Client: The site on this target, a bacterial TRAM domain-containing protein, features a loop leucine amid largely polar and charged neighbours.

The target sequence is: MAIESKSKFAVNEATVASAGTAVQLPDIPVGEGCELVVKAKRTNLGVIKVGESAPQAQTGKFTLEPGEAVKLRISNANKGYIDAEVTGDKVELIVEQ

The starting nanobody is: EVQLVESGGGLVQPGGSLRLSCAASGRLSSFDVVAWYRQAPGKGRELVAGIDRDGDTEYADSVKGRFTISRDNAKNTLYLQMNSLRPEDTAVYYCVARRRRPWPTADDPSPYEHYWGQGTLVTVSS

Structure prediction before any mutation:
């Protein structure tokens, strides 16, 4: 019986162009039973704020310090939103498909 | 409290080179990340190059192979060597330093503080 390997994954990036204005993550399907990884870029100047909607991200209740990551089991990256303390801060995305 | 002063900007022809310097009033080694950002007219601010405490570097894709970030902790100076300059490199270049703050305050709960220089203009044109 062969063990089925993972099919593939996508790598992407999202930038908060203006702090205080939450950004929807890009339209990237997440495979069934797979994860989206959102990682704050190590060179960020502040924290990334994560949410399931623009208002929720803006609250800053869940944050990623530079270099921290979170795994989300959602069907598409675009169900996630980010904001930031500092304009221009970014996340890196790994999406299993 | 910490002041960063950029120098070395100017007018240069395409294909030319410039070396930017950033003098820090505090100890540059106290920062987790020091970096160069740039802002072109009518555009947002973008990371150009960064270097962390361990010496690991990061570059924007648009400048890889052409720009080199380095720092000299003894001189408290951050450098950006810019080679093979292009018109699209025209921008105000800013020196930035980030470190972890020991105690967040009610007014600023962020775990990080960062300092920006005033910027130095680089113009690349014929």
């Amino acid at each position: 019986m062969a063990i089925e390997s993972k099919s593939k994954f996508a790598v992407n990036e999202a930038t908060v162009a203006s702090a205080g204005t939450a950004v929807q993550l890009p339209d990237i399907p997440v495979g069934e039973g797979c994860e989206l990884v959102v990682k704050a870029k190590r060179t960020n100047l502040g924290v990334i704020k994560v949410g399931e909607s623009a208002p929720q991200a803006q609250t800053g209740k869940f944050t990623l310090e530079p270099g921290e990551a979170v795994k989300l089991r959602i069907s598409n990256a675009n169900k996630g939103y980010i904001d930031a303390e500092v304009t221009g801060d970014k996340v890196e995305l790994i999406v299993e498909q | 409290e910490v002041q960063l002063v950029e120098s070395g900007g100017g007018l240069v022809q395409p294909g030319g080179s410039l070396r930017l310097s950033c003098a820090a009033s505090g100890r540059l080694s106290s920062f987790d990340v020091v970096a160069w950002y740039r802002q072109a007219p009518g555009k947002g601010r973008e990371l150009v190059a960064g270097i962390d405490r361990d010496g690991d570097t990061e570059y924007a894709d648009s400048v890889k192979g052409r720009f080199t970030i380095s720092r000299d902790n003894a001189k408290n100076t951050l450098y950006l060597q810019m080679n093979s300059l292009r018109p699209e490199d025209t921008a105000v270049y800013y020196c930035v330093a980030r470190r972890r703050r020991p105690w967040p305050t009610a007014d600023d709960p962020s775990p990080y503080e960062h300092y920006w220089g005033q910027g130095t203009l680089v113009t690349v044109s014929s």

How do they meet?

Consultant: All structures and binding effects here are computed predictions, with no experimental measurements behind them. That leucine, target Leu45, lies against the binder's Tyr37, Val96, Arg98 and Trp116. The target's loops also present the basic Lys41 and Arg42 and the acidic Glu65 and Glu85. Numbering is sequential along each chain, without an antibody scheme. Every variant mutates the best binder so far, called the reference, and is compared with it.

Client: What happens with V33H in CDR1 and H114Y in CDR3?

Consultant: The pair is predicted to be strongly deleterious. In the reference, Val33 rests on target Thr43, and His114 grazes target Leu45 and Val86. Both replacements are larger and might crowd the interface, but the variant has no reliable placement, and neither mutation can be blamed alone.

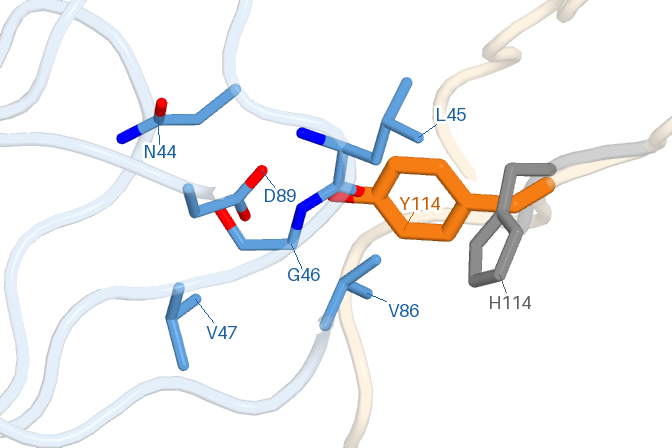
H114Y is overlaid on the reference pose, with the old side chain gray, the new one orange and target residues, including Leu45 and Val86, blue. Dashes in these pictures mark polar contacts in a single prediction; the text follows the consensus of the predictions, so the two can differ.

Client: What about D52F in CDR2?

Consultant: Predicted binding is much stronger, and this variant becomes the reference. Asp52 has no lasting contact, whereas Phe52 lies against target Arg42 and Thr43, probably covering their nonpolar portions with its ring. Binder Leu47 also reaches Thr43. The gain comes even though Val33 leaves Thr43 and binder Glu58 gives up its Thr43 hydrogen bond and its packing against target Lys41.

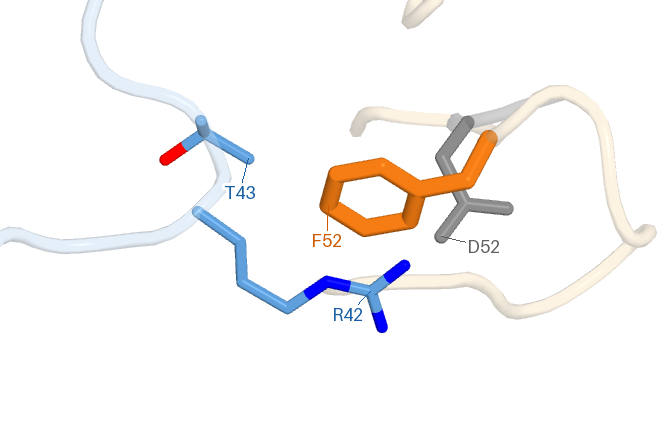
D52F is shown with target Arg42 and Thr43.

Client: And F52Y together with H114F?

Consultant: This variant is less likely to bind, by the model. Tyr52 only brushes target Arg42, and the salt bridges from binder Asp54 to Arg42 and Glu58 to target Lys41 disappear. Phe114 keeps the histidine's contact with target Leu45 and adds Gly46, Glu85 and Val86, but that apparently fails to offset the CDR2 losses.

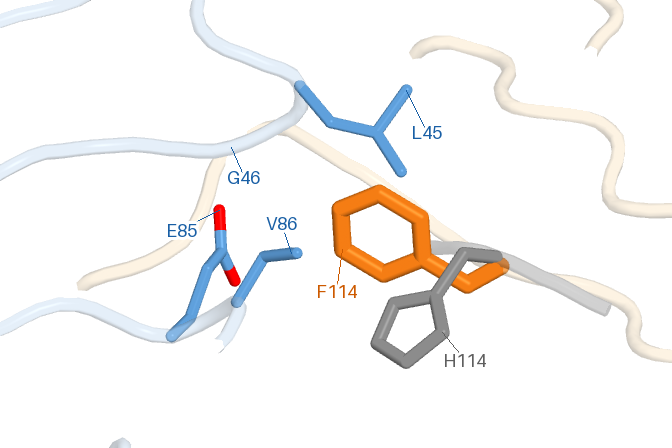
H114F appears near target Leu45, Gly46, Glu85 and Val86, with the reference overlaid on the new pose.

Client: How does R98I in CDR3 fare?

Consultant: It is predicted to be severely damaging. Arg98 hydrogen-bonds to the backbone of target Arg42 and Asn44 while lying against Leu45 and Pro66. Isoleucine has neither that reach nor side-chain donors, which may be why no dependable complex emerges.

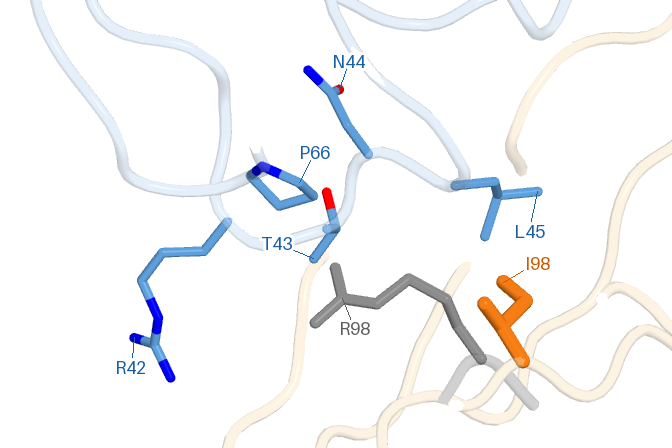
R98I is drawn with target Arg42, Asn44, Leu45 and Pro66.

Client: What of R100G with S110D, both in CDR3?

Consultant: Predicted binding is much weaker, and the binder's position becomes uncertain. In the reference, Arg100 forms a salt bridge with target Glu65, and Ser110 hydrogen-bonds to target Glu85. Glycine removes the positive charge, while aspartate would set one acid beside another. Either could contribute.

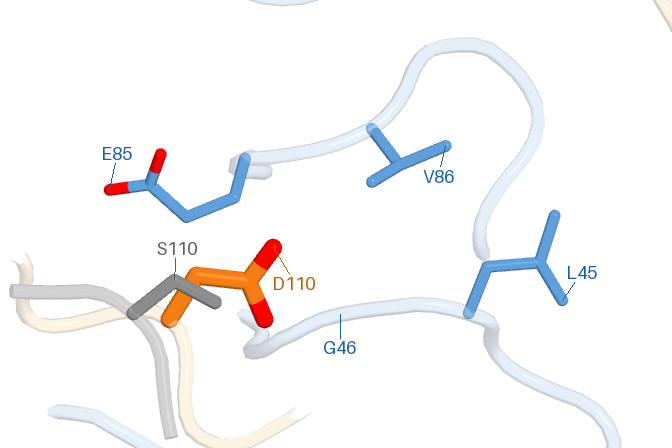
S110D is shown near target Glu85 and Val86.

Client: Suppose F52E is paired with S110N?

Consultant: The model makes this variant far less likely to bind. Glu52 gains a salt bridge with target Arg42 but lacks the ring's contact with Thr43. Asn110 touches target Glu85 without the serine's hydrogen bond. A new charge pair evidently does not guarantee a better interface.

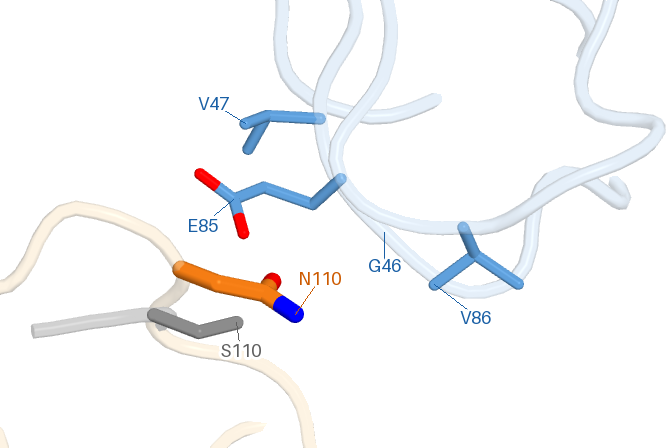
S110N is drawn with target Gly46, Val47, Glu85 and Val86.

Client: What does L28I in CDR1 do alongside H114Y?

Consultant: Together they are predicted to be highly deleterious. Neither side chain at position 28 holds a target contact. Tyr114 goes beyond the histidine's packing, hydrogen-bonding to target Glu85 and the backbone of Leu45 and Gly46. However, binder Arg98 loses its bond to the target Arg42 backbone, and binder Tyr112 its packing against Glu65. The local gains may come at the neighbours' expense.

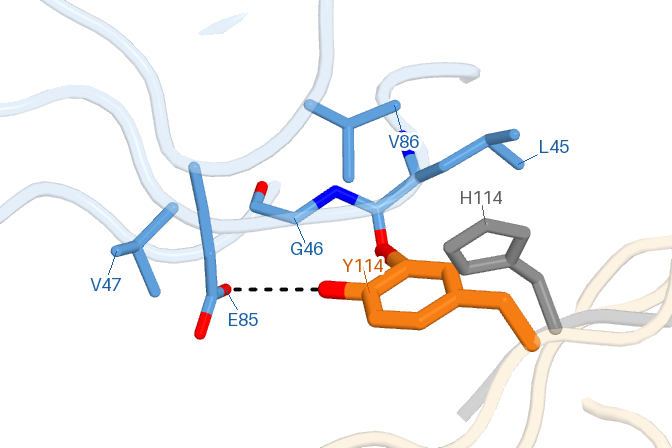
H114Y appears with target Leu45, Gly46, Glu85 and Val86.

Client: And D54I with E58R, in CDR2?

Consultant: Predicted binding is weaker. Asp54 and Glu58 pair with target Arg42 and Lys41, respectively. Ile54 makes no stable contact, Arg58 keeps only the contact with target Thr43, and binder Phe52 slips off Arg42. This basic stretch of the target seems to prefer acidic partners.

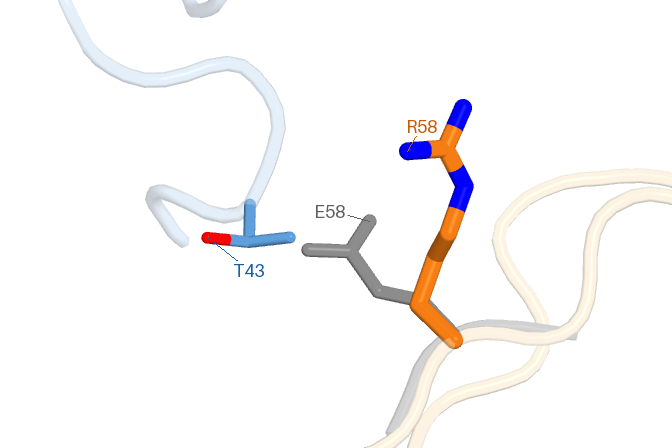
E58R is shown by target Thr43, with the reference overlaid on the new pose.

Client: How about F52H alone?

Consultant: It is predicted to be very damaging. His52 still meets target Arg42 but not Thr43, and the binder shifts. Its Leu47 leaves Thr43, its Val33 arrives there, and its Glu58 gains a salt bridge with target Lys90. The smaller, more polar ring is probably a poor substitute for phenylalanine on this surface.

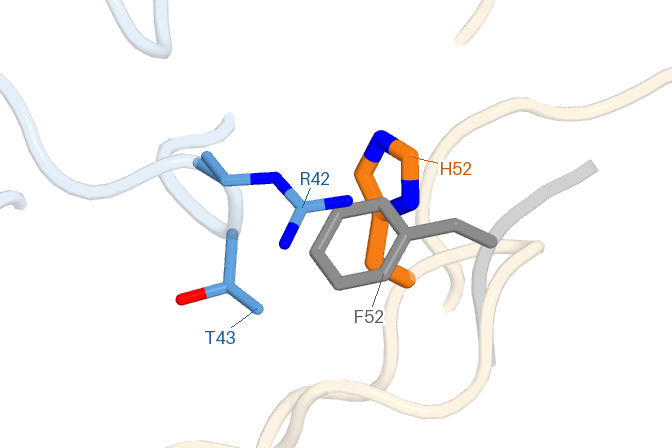
F52H is drawn with target Arg42 and Thr43.

Client: What follows from R98M and H114E?

Consultant: Binding is far less likely, by the model, which settles on no trustworthy arrangement. Methionine is long but cannot reproduce Arg98's hydrogen bonds to the target backbone. Glutamate would put a charge where His114 touches target Leu45. Their effects cannot be separated here.

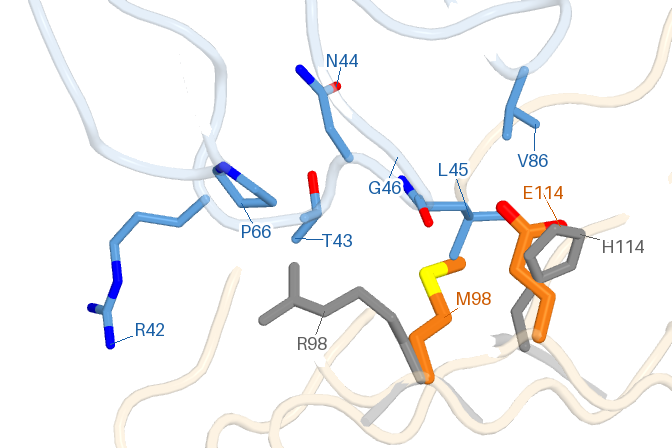
R98M and H114E are overlaid on the reference pose near target Arg42, Asn44, Leu45 and Val86.

Client: And S110N by itself?

Consultant: It is predicted to be neutral, so the reference keeps Ser110. The hydrogen bond to target Glu85 gives way to packing, while binder His114 gains target Val86 and binder Pro111 loses target Val47. That bond looks dispensable, which points to F52E as the likelier cause of the earlier pair's decline.

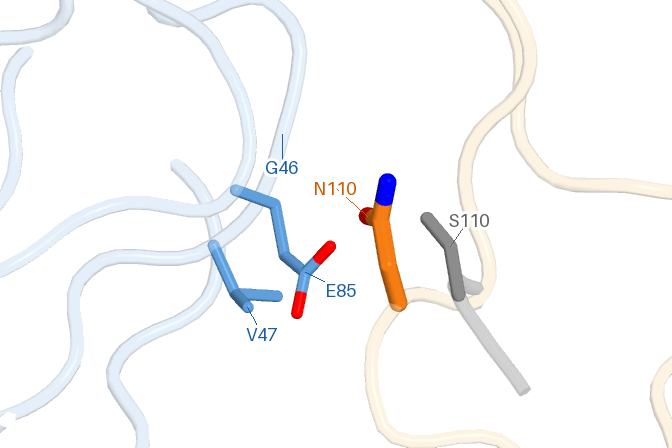
S110N appears beside target Gly46, Val47 and Glu85.

Client: What about D56P in CDR2 with V96I in CDR3?

Consultant: The combination is predicted to be deleterious. Pro56 forfeits the aspartate's salt bridge with target Arg42, while Ile96 touches target Leu45 as valine does. The missing charge is a plausible cause, though backbone restriction by proline or the extra bulk at 96 could also matter.

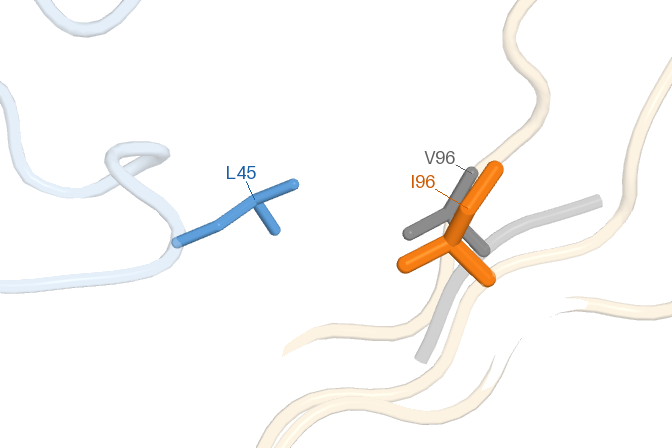
V96I is shown with target Leu45.

Client: How does E58D compare?

Consultant: It is predicted to be tolerated, with essentially no change, and Glu58 stays. The shorter acid loses contact with target Thr43 but preserves the salt bridge with Lys41, suggesting that charge matters more than length here.

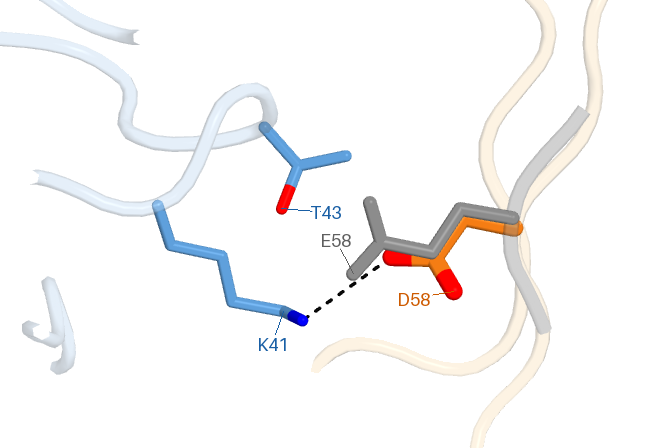
E58D is drawn with target Lys41 and Thr43.

Client: And D56L combined with R98T?

Consultant: Predicted binding is far weaker, with no credible docked arrangement. Leucine cannot replace Asp56's charge pairing with target Arg42, and threonine is probably too short to reach the target backbone as Arg98 does. This agrees with the other replacements at 98, although it isolates neither mutation.

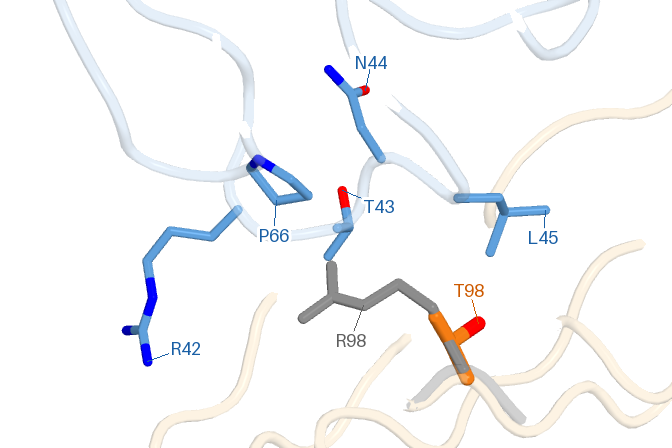
R98T is overlaid on the reference pose beside target Arg42, Asn44, Leu45 and Pro66.

Client: What do F52W and R100N give?

Consultant: They are predicted to be strongly damaging. Trp52 keeps target Thr43 but loses Arg42, and Asn100 gives up the salt bridge with target Glu65. Binder Asp54 and Glu58 lose their salt bridges too. The larger ring may unsettle CDR2, but the lost arginine could matter as much.

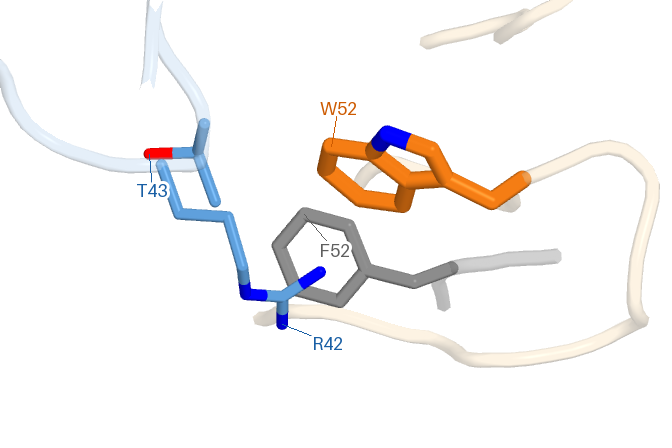
F52W appears with target Arg42 and Thr43.

Client: What happens with D56E and V96F?

Consultant: This variant is much less likely to bind, by the model, and cannot be placed with confidence. Glu56 retains the charge with which Asp56 meets target Arg42, whereas Phe96 adds considerable bulk where valine touches target Leu45. Crowding is a reasonable but unconfirmed explanation.

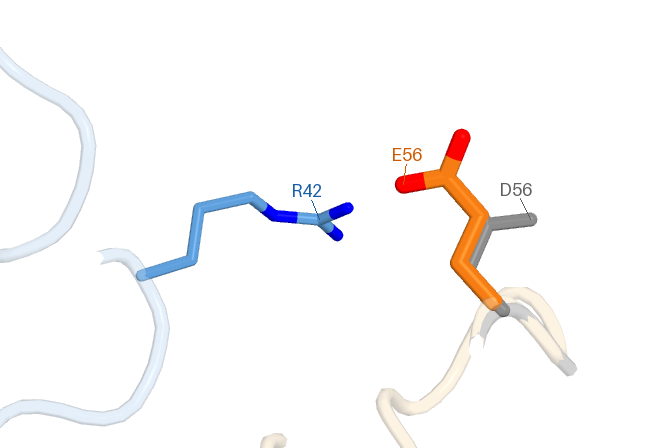
D56E is overlaid on the reference pose near target Arg42.

Client: And E58T?

Consultant: Predicted binding is weaker. Threonine loses the salt bridge with target Lys41 and only skims Thr43. Since aspartate also gives up Thr43 without penalty, the negative charge appears to be the useful feature at 58.

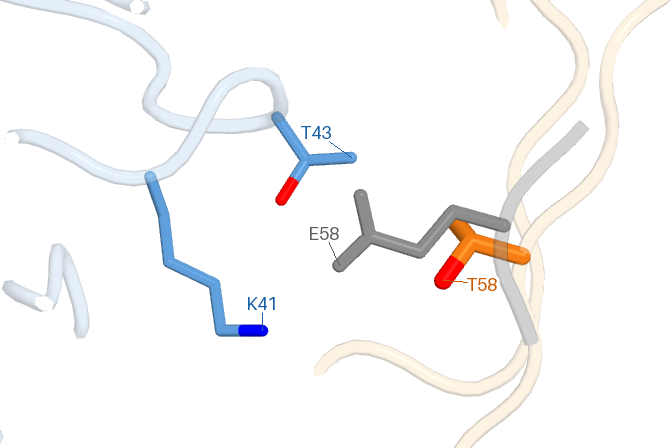
E58T is shown with target Lys41 and Thr43.

Client: What does Y112P in CDR3 do?

Consultant: It is predicted to be severely deleterious, leaving the binding geometry unresolved. Tyr112 lies against target Glu65 and Pro66 and hydrogen-bonds to Glu65. Proline removes both the aromatic ring and the hydroxyl, and may also distort the loop.

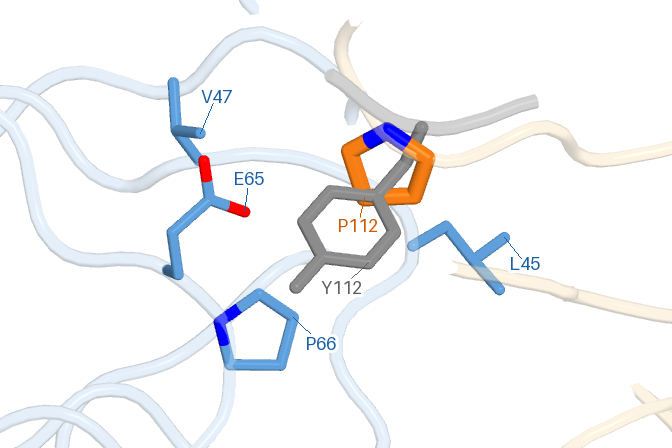
Y112P is drawn with target Leu45, Val47, Glu65 and Pro66.

Client: How about V33L with Y112F?

Consultant: The pair is predicted to be advantageous, and both mutations enter the reference. Leu33 reaches target Thr43, which Val33 no longer steadily touches. Phe112 stays against target Glu65 and Pro66 without the hydrogen bond, and binder His114 picks up target Val86. The longer side chain at 33 may fill a gap, and the ring seems sufficient at 112, but the credit belongs to the pair.

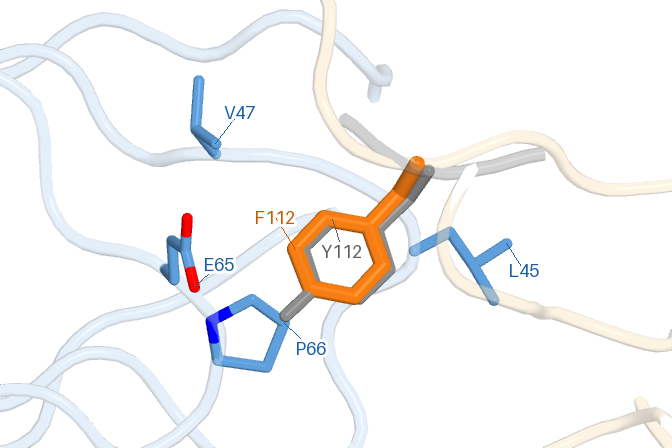
Y112F appears with target Leu45, Val47, Glu65 and Pro66.

Client: Which design ranks highest overall?

Consultant: The one carrying V33L, D52F and Y112F. Its predicted binding is much stronger than the starting nanobody's, and its interface is modelled with confidence.

Its sequence is: EVQLVESGGGLVQPGGSLRLSCAASGRLSSFDLVAWYRQAPGKGRELVAGIFRDGDTEYADSVKGRFTISRDNAKNTLYLQMNSLRPEDTAVYYCVARRRRPWPTADDPSPFEHYWGQGTLVTVSS

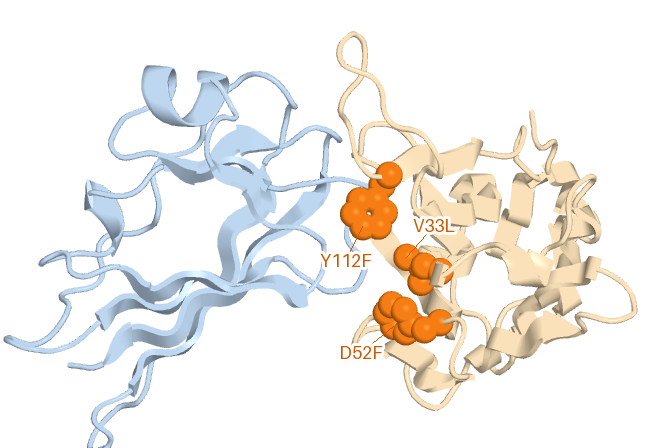
The final complex shows the target in pale blue and the binder in pale orange, with the V33L, D52F and Y112F side chains as orange spheres.

Client: So what does this target want from a binder?

Consultant: The predictions favor phenylalanine at binder position 52, against target Arg42 and Thr43, with binder Leu33 and Leu47 also meeting Thr43. They favor acids at 54 and 56 for target Arg42, and either acid at 58 for target Lys41.

Around target Leu45, the preferred binder keeps Tyr37, Val96, His114 and Trp116, plus Arg98 to grip the target backbone. Its Arg100 pairs with target Glu65, and an aromatic ring at 112 covers Glu65 and Pro66. Position 110 accepts serine or asparagine.

The predictions argue against replacing Arg98, removing the charge at 58, or putting histidine at 52 or proline at 112. Other substitutes for Phe52, larger residues at 96 or 114, and charge loss at 54, 56 or 100 also look unfavorable, though that evidence comes from paired mutations. Extra contacts seem to offer little when they cost the binder its salt bridges or its hold on the target backbone.